Swapping side chains on a nanobody against a CvfB-like protein

The starting design is a 114-residue nanobody, and its target is a conserved virulence factor B-like winged helix domain-containing protein. Every structure and binding effect here is a computer model's estimate, and nothing has been measured.

Target: MELQEGDKVDLIIGVQTALGYTVLINETYEGLLYNNEVFSDVEEGMKTYGYIKKIREDEKIDVSLRPQGFKNVIDEDVEKILRKLEEKGPLMLTDKSSPEAIKFRLQMSKKAFKRAVGSLYKQRKIQIFEDRIELIKKN

Starting nanobody, numbered sequentially rather than by an antibody scheme: QVQLVESGGGLVQVGGSLRLSCVVSGSISGIFLTGWYRQAPGKRREMVADIFVKYPPNYAGSVKGRFTISRDNAKKTSYLQMNNVKPEDTGVYYCRLFSSSLYWGQGTQVTVSS

In silico complex, binder last:
Amino acid sequence: MELQEGDKVDLIIGVQTALGYTVLINETYEGLLYNNEVFSDVEEGMKTYGYIKKIREDEKIDVSLRPQGFKNVIDEDVEKILRKLEEKGPLMLTDKSSPEAIKFRLQMSKKAFKRAVGSLYKQRKIQIFEDRIELIKKN
Amino acid sequence: QVQLVESGGGLVQVGGSLRLSCVVSGSISGIFLTGWYRQAPGKRREMVADIFVKYPPNYAGSVKGRFTISRDNAKKTSYLQMNNVKPEDTGVYYCRLFSSSLYWGQGTQVTVSS
């Protein structure tokens, strides 16, 4: 098998099942994109990119639409939030917002949102309010 | 339960033509990719041509301009038209499809003779 966990791969989205979408990886390997990994619009027959999440001992393959590895995922989420703040101003989301609202506005999980916001706060790049997040104006 | 059956293989002279067919039998919920692969003796199986449901056909460089892939959705059949064949085209030709799973046919032999 030429695939390793974390590899960026081509995906063809197949049939949706109760667990998620079947996928064809690099036009060679079968895999599964679980429903809880679907954070952006996907549809049957779609071509997209994804990442090898896990290669099981029976060689079944789980994929994700997000980069694997804690550091790479956080950097992407941080950049997405910063871009929104720079382009649109205050973001009307907090750690109390519903997962659905966060998924709709940012196409990320609530767990990923909370981690990215925490990172930005530690970096002194944002201020957190009861109902919103704002970019800290530089001096 | 799902079977792919290739036919149309055989002996063909250099420069000649041959048409391969692949019929899907059994129940299948949707076909997102159909394709043809080949394997020459002592070599790895390689892609020849495929059709992704919403995109133009794709071809290996070695067959582009000589081979044409097509499909008849009503008959659940895929075709590979092989024109101007060369000795390098000799091998076992497999059809393949992706739907709820990845399925392969049993293969049909194509032998190009001088």
């Amino acid at each position: 098998m030429e695939l390793q966990e974390g590899d960026k791969v081509d995906l063809i989205i197949g049939v949706q099942t109760a667990l998620g979408y079947t996928v064809l990886i690099n036009e060679t390997y079968e895999g599964l994109l679980y429903n809880n990994e679907v954070f952006s619009d996907v549809e049957e027959g779609m071509k997209t990119y994804g990442y090898i999440k896990k290669i099981r001992e029976d060689e079944k393959i789980d994929v994700s639409l997000r980069p694997q590895g804690f550091k790479n995922v956080i950097d992407e989420d941080v950049e997405k939030i910063l871009r929104k703040l720079e382009e649109k101003g205050p973001l009307m989301l907090t750690d109390k917002s519903s997962p659905e609202a966060i998924k709709f506005r940012l196409q990320m999980s609530k767990k990923a949102f909370k981690r990215a916001v925490g990172s930005l706060y530690k970096q002194r790049k944002i201020q957190i309010f009861e109902d919103r997040i704002e970019l800290i104006k530089k001096n | 339960q799902v079977q792919l059956v290739e036919s149309g293989g055989g002996l063909v002279q250099v420069g000649g033509s041959l048409r391969l067919s692949c019929v899907v039998s059994g129940s299948i919920s949707g076909i997102f990719l159909t394709g043809w692969y080949r394997q020459a003796p002592g070599k790895r199986r390689e892609m020849v041509a495929d059709i992704f449901v919403k995109y133009p056909p794709n071809y290996a460089g070695s067959v582009k301009g000589r081979f044409t892939i097509s499909r008849d959705n009503a008959k659940k059949t895929s075709y590979l038209q092989m024109n101007n064949v060369k000795p390098e085209d000799t091998g076992v030709y497999y059809c393949r499809l992706f739907s709820s799973s990845l399925y392969w046919g049993q293969g049909t032999q194509v032998t190009v003779s001088s």

The nanobody sits mainly on the target's strands. In CDR1, Phe32 rests against target Gly14, Val15, Glu44 and Gly45. In CDR2, Phe52 meets target Ile12 and Lys47, Tyr55 leans on Lys47, and Asp50 lies near the like-charged Glu27. In CDR3, Phe98 covers target Ile12, Gly14, Thr22, Val23 and Leu24, Arg96 hydrogen-bonds to the Glu27 backbone, and Ser101 and Leu102 hold Glu30. Framework Arg44 pairs with target Glu2.

Each candidate is compared with the parent sequence, the best design so far. Swaps always refer to the nanobody.

Q: Briefly, what does F32L do to predicted binding?

A: It impairs it. Phe32 covers target Gly14, Val15, Glu44 and Gly45, and with leucine the model finds no reliable placement. Leucine is smaller but still hydrophobic, and without new contacts the cause stays open.

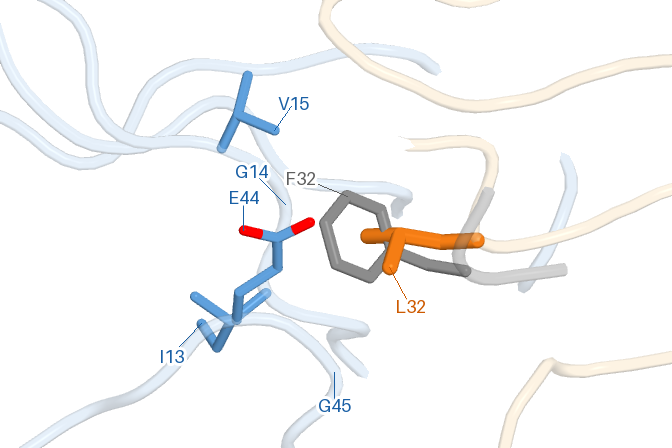
F32L beside target Gly14, Val15, Glu44 and Gly45, with the old side chain gray, the new one orange and target residues blue. Here and below, any dashes link polar atoms that lie close in one sampled model; a bond that most other predictions lack is treated as absent in the text.

Q: Suppose L33F, D50Y and L102W are present. Is the nanobody predicted to be a poorer binder?

A: Yes, a poorer one, with an uncertain position. Leu33 only grazes target Ile12 and Leu24, while Leu102 fits against Leu24 and Glu30. Three bulky rings may crowd the interface, outweighing any relief from removing Asp50's charge near target Glu27.

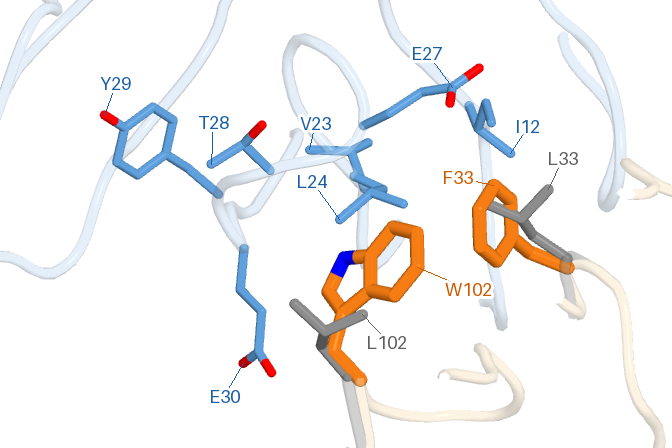
L102W and L33F, laid onto the parent's pose, near target Ile12, Leu24 and Glu30.

Q: What is the predicted binding consequence of F52T with F98K?

A: Decline. No dependable pose emerges. Both rings shield target Ile12, and Phe98 also covers the strand from Thr22 to Leu24. Threonine offers less surface, and lysine's charge probably suits this largely nonpolar patch poorly.

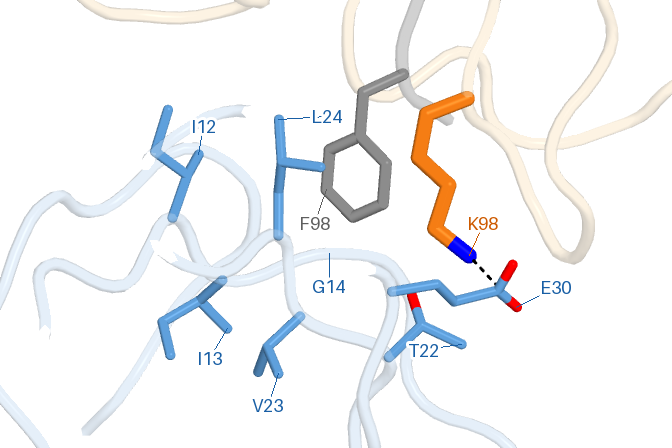
F98K among target Ile12, Gly14, Thr22, Val23 and Leu24.

Q: With F32D and F52T, is predicted binding increased, decreased or unchanged?

A: Decreased, with no settled placement. Aspartate replaces a ring beside target Glu44, risking repulsion, while threonine trims the cover over Ile12 and Lys47. Either could be responsible.

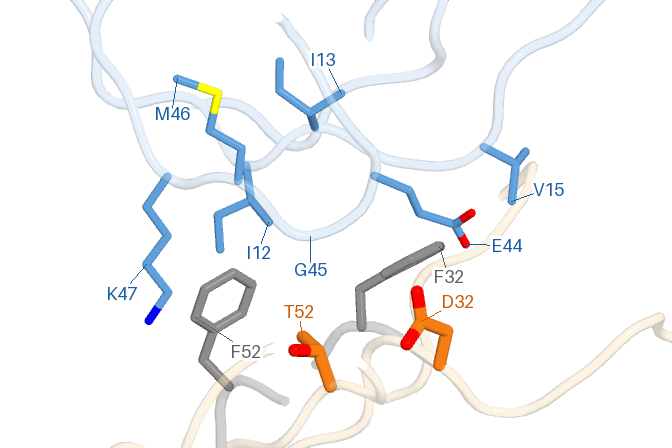
F32D and F52T near target Ile12, Val15, Glu44 and Lys47.

Q: What's the model's binding verdict on S100D?

A: Favorable: stronger predicted binding. In CDR3, Ser100 just brushes target Val15 and Thr22. Asp100 settles against Val15, and neighboring Ser99 gains a backbone hydrogen bond to target Thr22. No salt bridge appears, so the benefit may come from a better-seated loop. S100D joins the parent sequence.

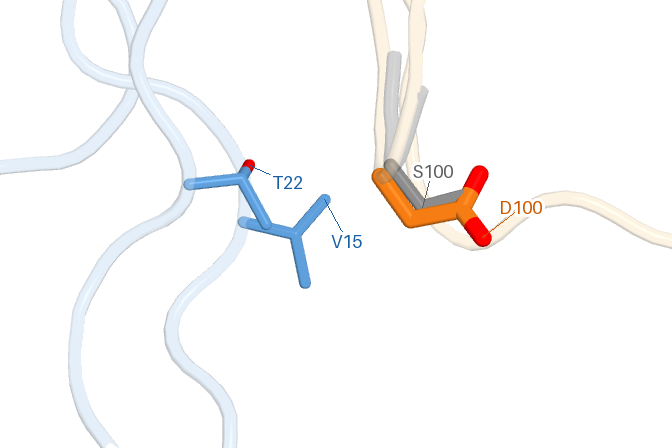
S100D beside target Val15 and Thr22.

Q: Briefly, how do D50N, Y55F and F98L affect predicted binding?

A: They impair it greatly, leaving the pose unresolved. Asparagine removes a charge near target Glu27, and Tyr55 has no lasting contact in this parent. Suspicion therefore falls on shrinking Phe98, which spans two target strands, though that swap is not isolated.

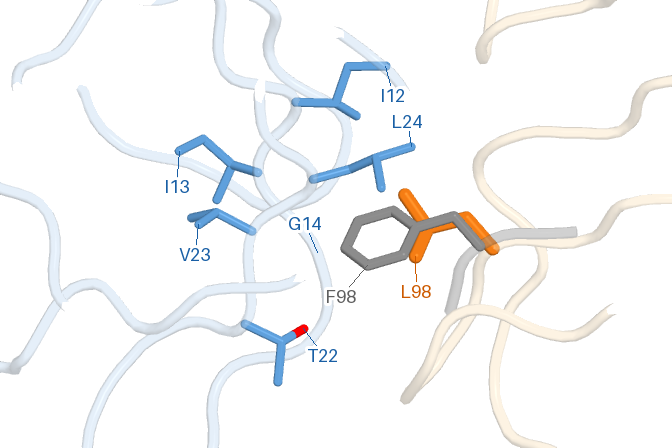
F98L, laid onto the parent's pose, near target Ile12, Gly14 and Leu24.

Q: Suppose the candidate carries F32T, R96S and S99I. Is it expected to bind more poorly?

A: Yes, much more poorly, and it cannot be placed reliably. The ring over target Gly14 and Val15 goes, and serine is probably too short for Arg96's bond to the Glu27 backbone. Branched isoleucine might also disturb the backbone at 99, which bonds to target Thr22.

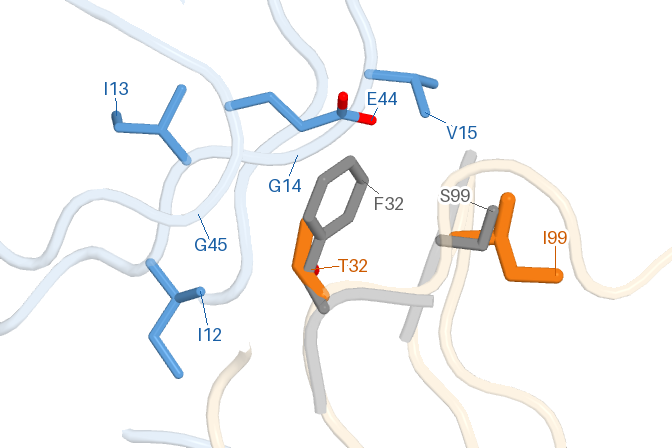
F32T and S99I near target Gly14, Val15, Glu44 and Gly45.

Q: What verdict describes predicted binding after F32Y, Y55I and S99W?

A: Decline, a large one, without a trustworthy pose. Tyr55 has no stable contact to lose. Tyrosine adds a hydroxyl to the ring against target Gly14 and Gly45, and tryptophan adds bulk where CDR3 meets Thr22. Crowding is plausible at either site.

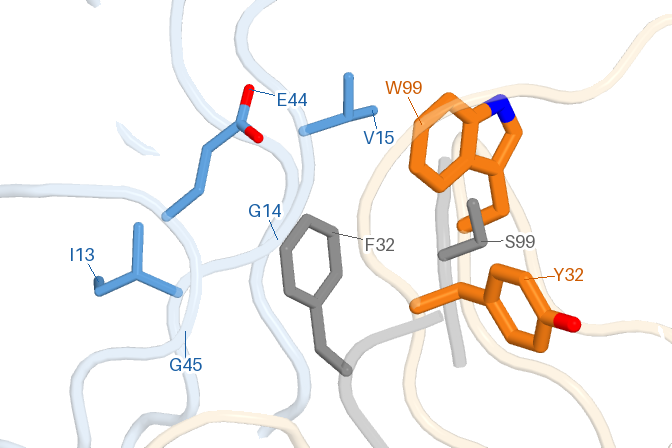
F32Y and S99W near target Gly14, Val15, Glu44 and Gly45.

Q: Do F32Y and F98L leave predicted binding increased, decreased or unchanged?

A: Sharply decreased, with the placement in doubt. Both parent rings meet target Gly14, whose lack of a side chain allows close packing. Enlarging one and shrinking the other may spoil that fit, although their shares cannot be separated.

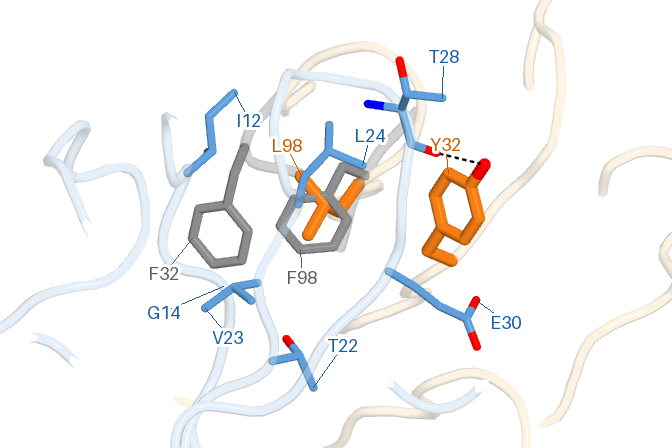
F98L and F32Y near target Ile12, Gly14, Thr22 and Leu24.

Q: What's the computed verdict on S29N, F32W and K54A?

A: Unfavorable: much weaker predicted binding and no firm pose. Ser29 only skims target Val15, and Lys54 has no regular partner. Tryptophan may be too large for Phe32's place between target Val15 and Glu44, but the other swaps could matter too.

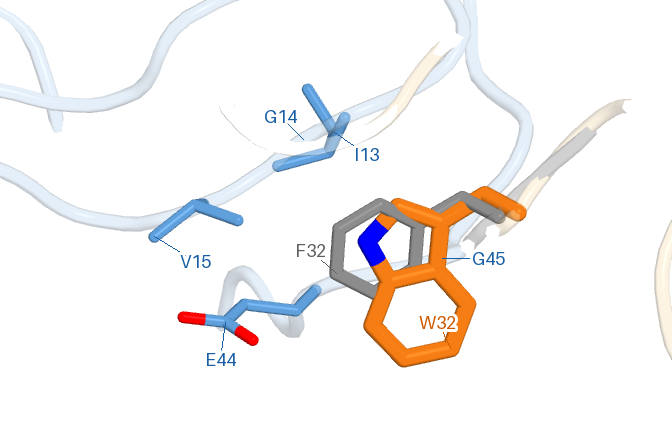
F32W beside target Gly14, Val15, Glu44 and Gly45.

Q: Briefly, what do S29P, F32S and N58R do to predicted binding?

A: They improve it greatly. In CDR2, Asn58 has no regular contact, whereas Arg58 forms a salt bridge with target Glu27, despite lying near the positive Lys47. Pro29 grazes target Val15 as serine did and may stiffen CDR1. Ser32 gives up the ring's packing, but nanobody Ile31 now rests on target Glu44 and Lys54 bonds to that residue's backbone. Phe52 loses its packing on target Lys47, and Asp100 loosens from Val15.

The salt bridge is an appealing explanation, but no swap is tested alone. Phe32 is evidently dispensable in this setting. All three swaps enter the parent sequence.

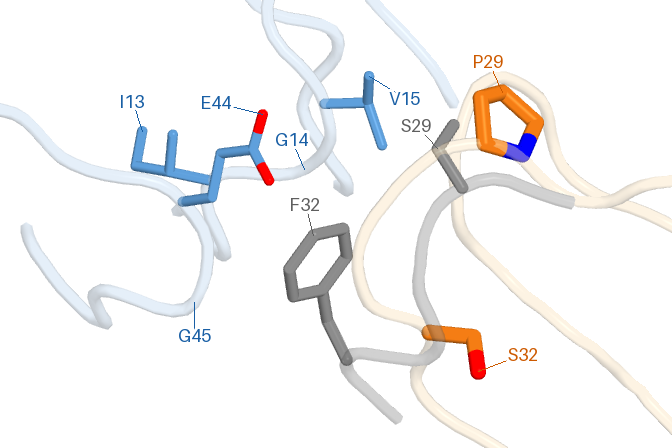
F32S and S29P near target Gly14, Val15, Glu44 and Gly45.

Q: Suppose S99F and D100L are added. Does the model expect a poorer binder?

A: Yes, a far poorer one that it cannot position with confidence. Ser99's backbone bonds to target Thr22, and Asp100 lightly touches Val15 and Thr22. Two larger hydrophobic side chains may distort this stretch of CDR3.

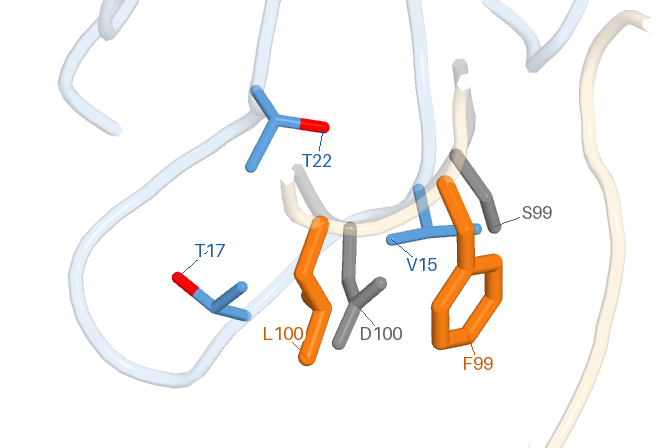
S99F and D100L near target Val15, Thr17 and Thr22.

Q: What is the predicted consequence of S32L with F52L?

A: Improvement. Leu32 fills the site Ser32 left open, against target Gly14, Val15, Glu44 and Gly45. Leu52 keeps phenylalanine's contacts with target Ile12 and Gly45 and adds Lys47. In CDR3, Ser99 now bonds backbone to backbone with target Val15, and Asp100 takes over the bond to Thr22. Ile31 and Leu102 lose their packing on target Glu44 and Glu30, respectively.

Leucine at 32 fared worse in the starting design, so its value appears to depend on the surrounding sequence. Both swaps pass into the parent sequence.

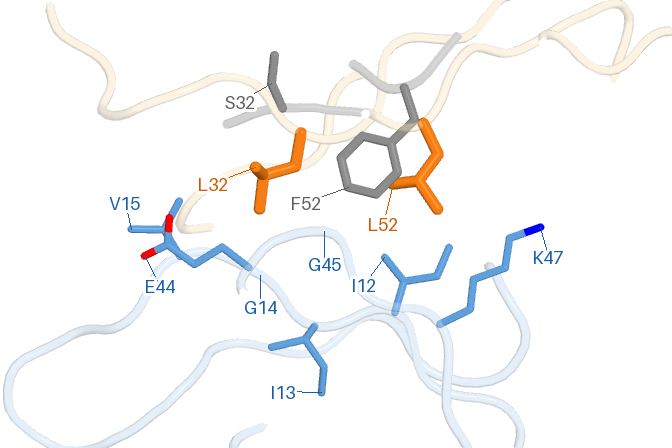
F52L and S32L among target Ile12, Gly14, Val15, Gly45 and Lys47.

Q: Is predicted binding increased, decreased or unchanged by Y55S?

A: About unchanged. In this parent, Tyr55 lies against target Lys47 and bonds to its backbone, and serine does neither. Leu52 also loses its packing on target Ile12 and Gly45, and Lys54 its bond to the Glu44 backbone. The contacts do not explain why this costs so little. The parent sequence keeps Tyr55.

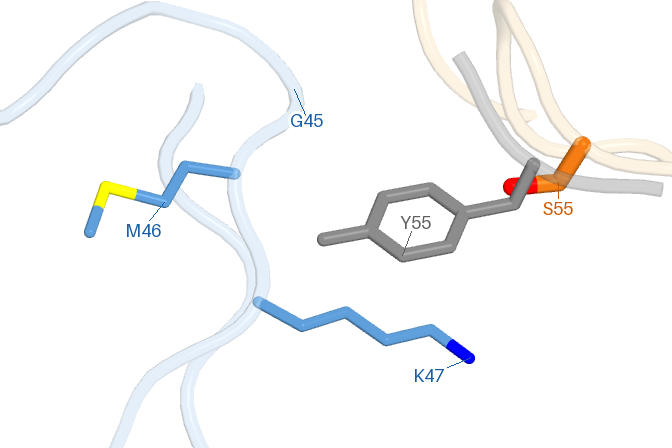
Y55S beside target Gly45, Met46 and Lys47.

Q: What's the modelled verdict on L52I with R96M?

A: Unfavorable: far weaker predicted binding. Ile52 keeps target Ile12 and Lys47 but loses Gly45, perhaps because it branches nearer the backbone. Methionine cannot donate Arg96's hydrogen bond to the target Glu27 backbone and finds no lasting contact. That looks the greater loss, but the two swaps are only tested together.

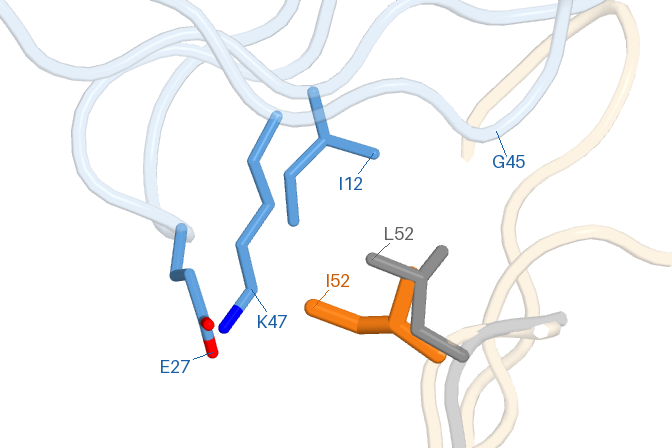
L52I among target Ile12, Glu27, Gly45 and Lys47.

Q: Briefly, how does predicted binding respond to L32K, L52Q and L102N?

A: It is greatly impaired. Lys32 gains a salt bridge with target Glu44 but loses Val15. Gln52 stays on target Ile12 and trades packing on Gly45 and Lys47 for hydrogen bonds to Glu27 and Lys47. Asn102 keeps the backbone bond to target Glu30 and leans on that residue, but leaves Leu24.

Nanobody Val53 and Lys54 gain packing on target Gly45, the Thr22 bond returns from Asp100 to Ser99, and Lys54 and Tyr55 lose their bonds to the target backbone. The new polar links probably cannot repay the lost hydrophobic cover.

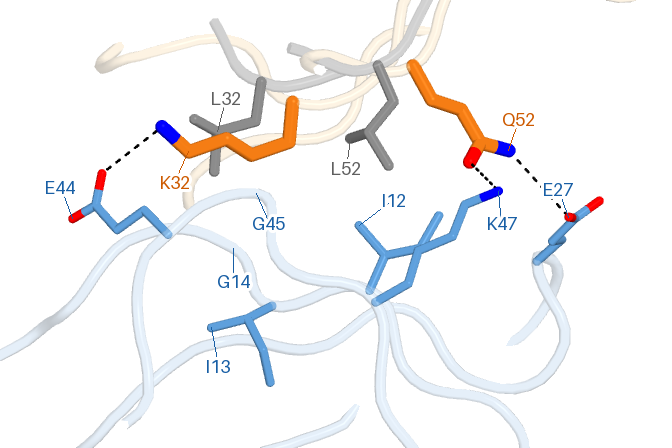
L32K and L52Q near target Ile12, Glu27, Glu44, Gly45 and Lys47.

The best design is the candidate from S32L with F52L. It differs from the start by S29P, F32L, F52L, N58R and S100D, and it has a confidently modelled interface and far better predicted binding.

Final nanobody: QVQLVESGGGLVQVGGSLRLSCVVSGSIPGILLTGWYRQAPGKRREMVADILVKYPPRYAGSVKGRFTISRDNAKKTSYLQMNNVKPEDTGVYYCRLFSDSLYWGQGTQVTVSS

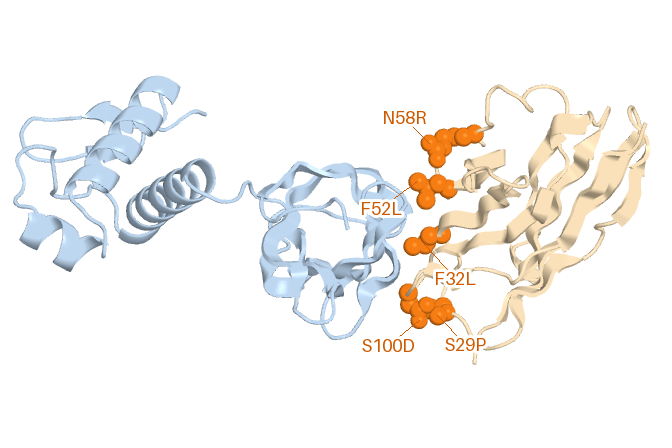
The final complex, with the target pale blue, the nanobody pale orange and the side chains that differ from the start as orange spheres.

The predictions favor hydrophobic cover over the target's strands. Phe98 spans target Ile12, Gly14 and Thr22 to Leu24, and Leu102 adds to the cover on Leu24. Leucines at 32 and 52, introduced together once Pro29 and Arg58 are present, suit the surface around target Val15, Gly45 and Ile12.

Around that core, the model prefers positive side chains facing the target's acidic loops: Arg58 and Arg96 at Glu27, and Lys54 at Glu43 and Glu44. It also favors small polar residues at 99 to 101, where Ser99 and Asp100 bond through their backbones to target Val15 and Thr22, and Ser101 bonds to Glu30. Tyr55 can give way to serine with little predicted change.

The predictions argue against replacing Phe98 or Arg96, adding bulk at 99, putting tyrosine or tryptophan at 32, and making all three interface leucines polar. These cautions come from combined swaps, so each is less certain for any single position.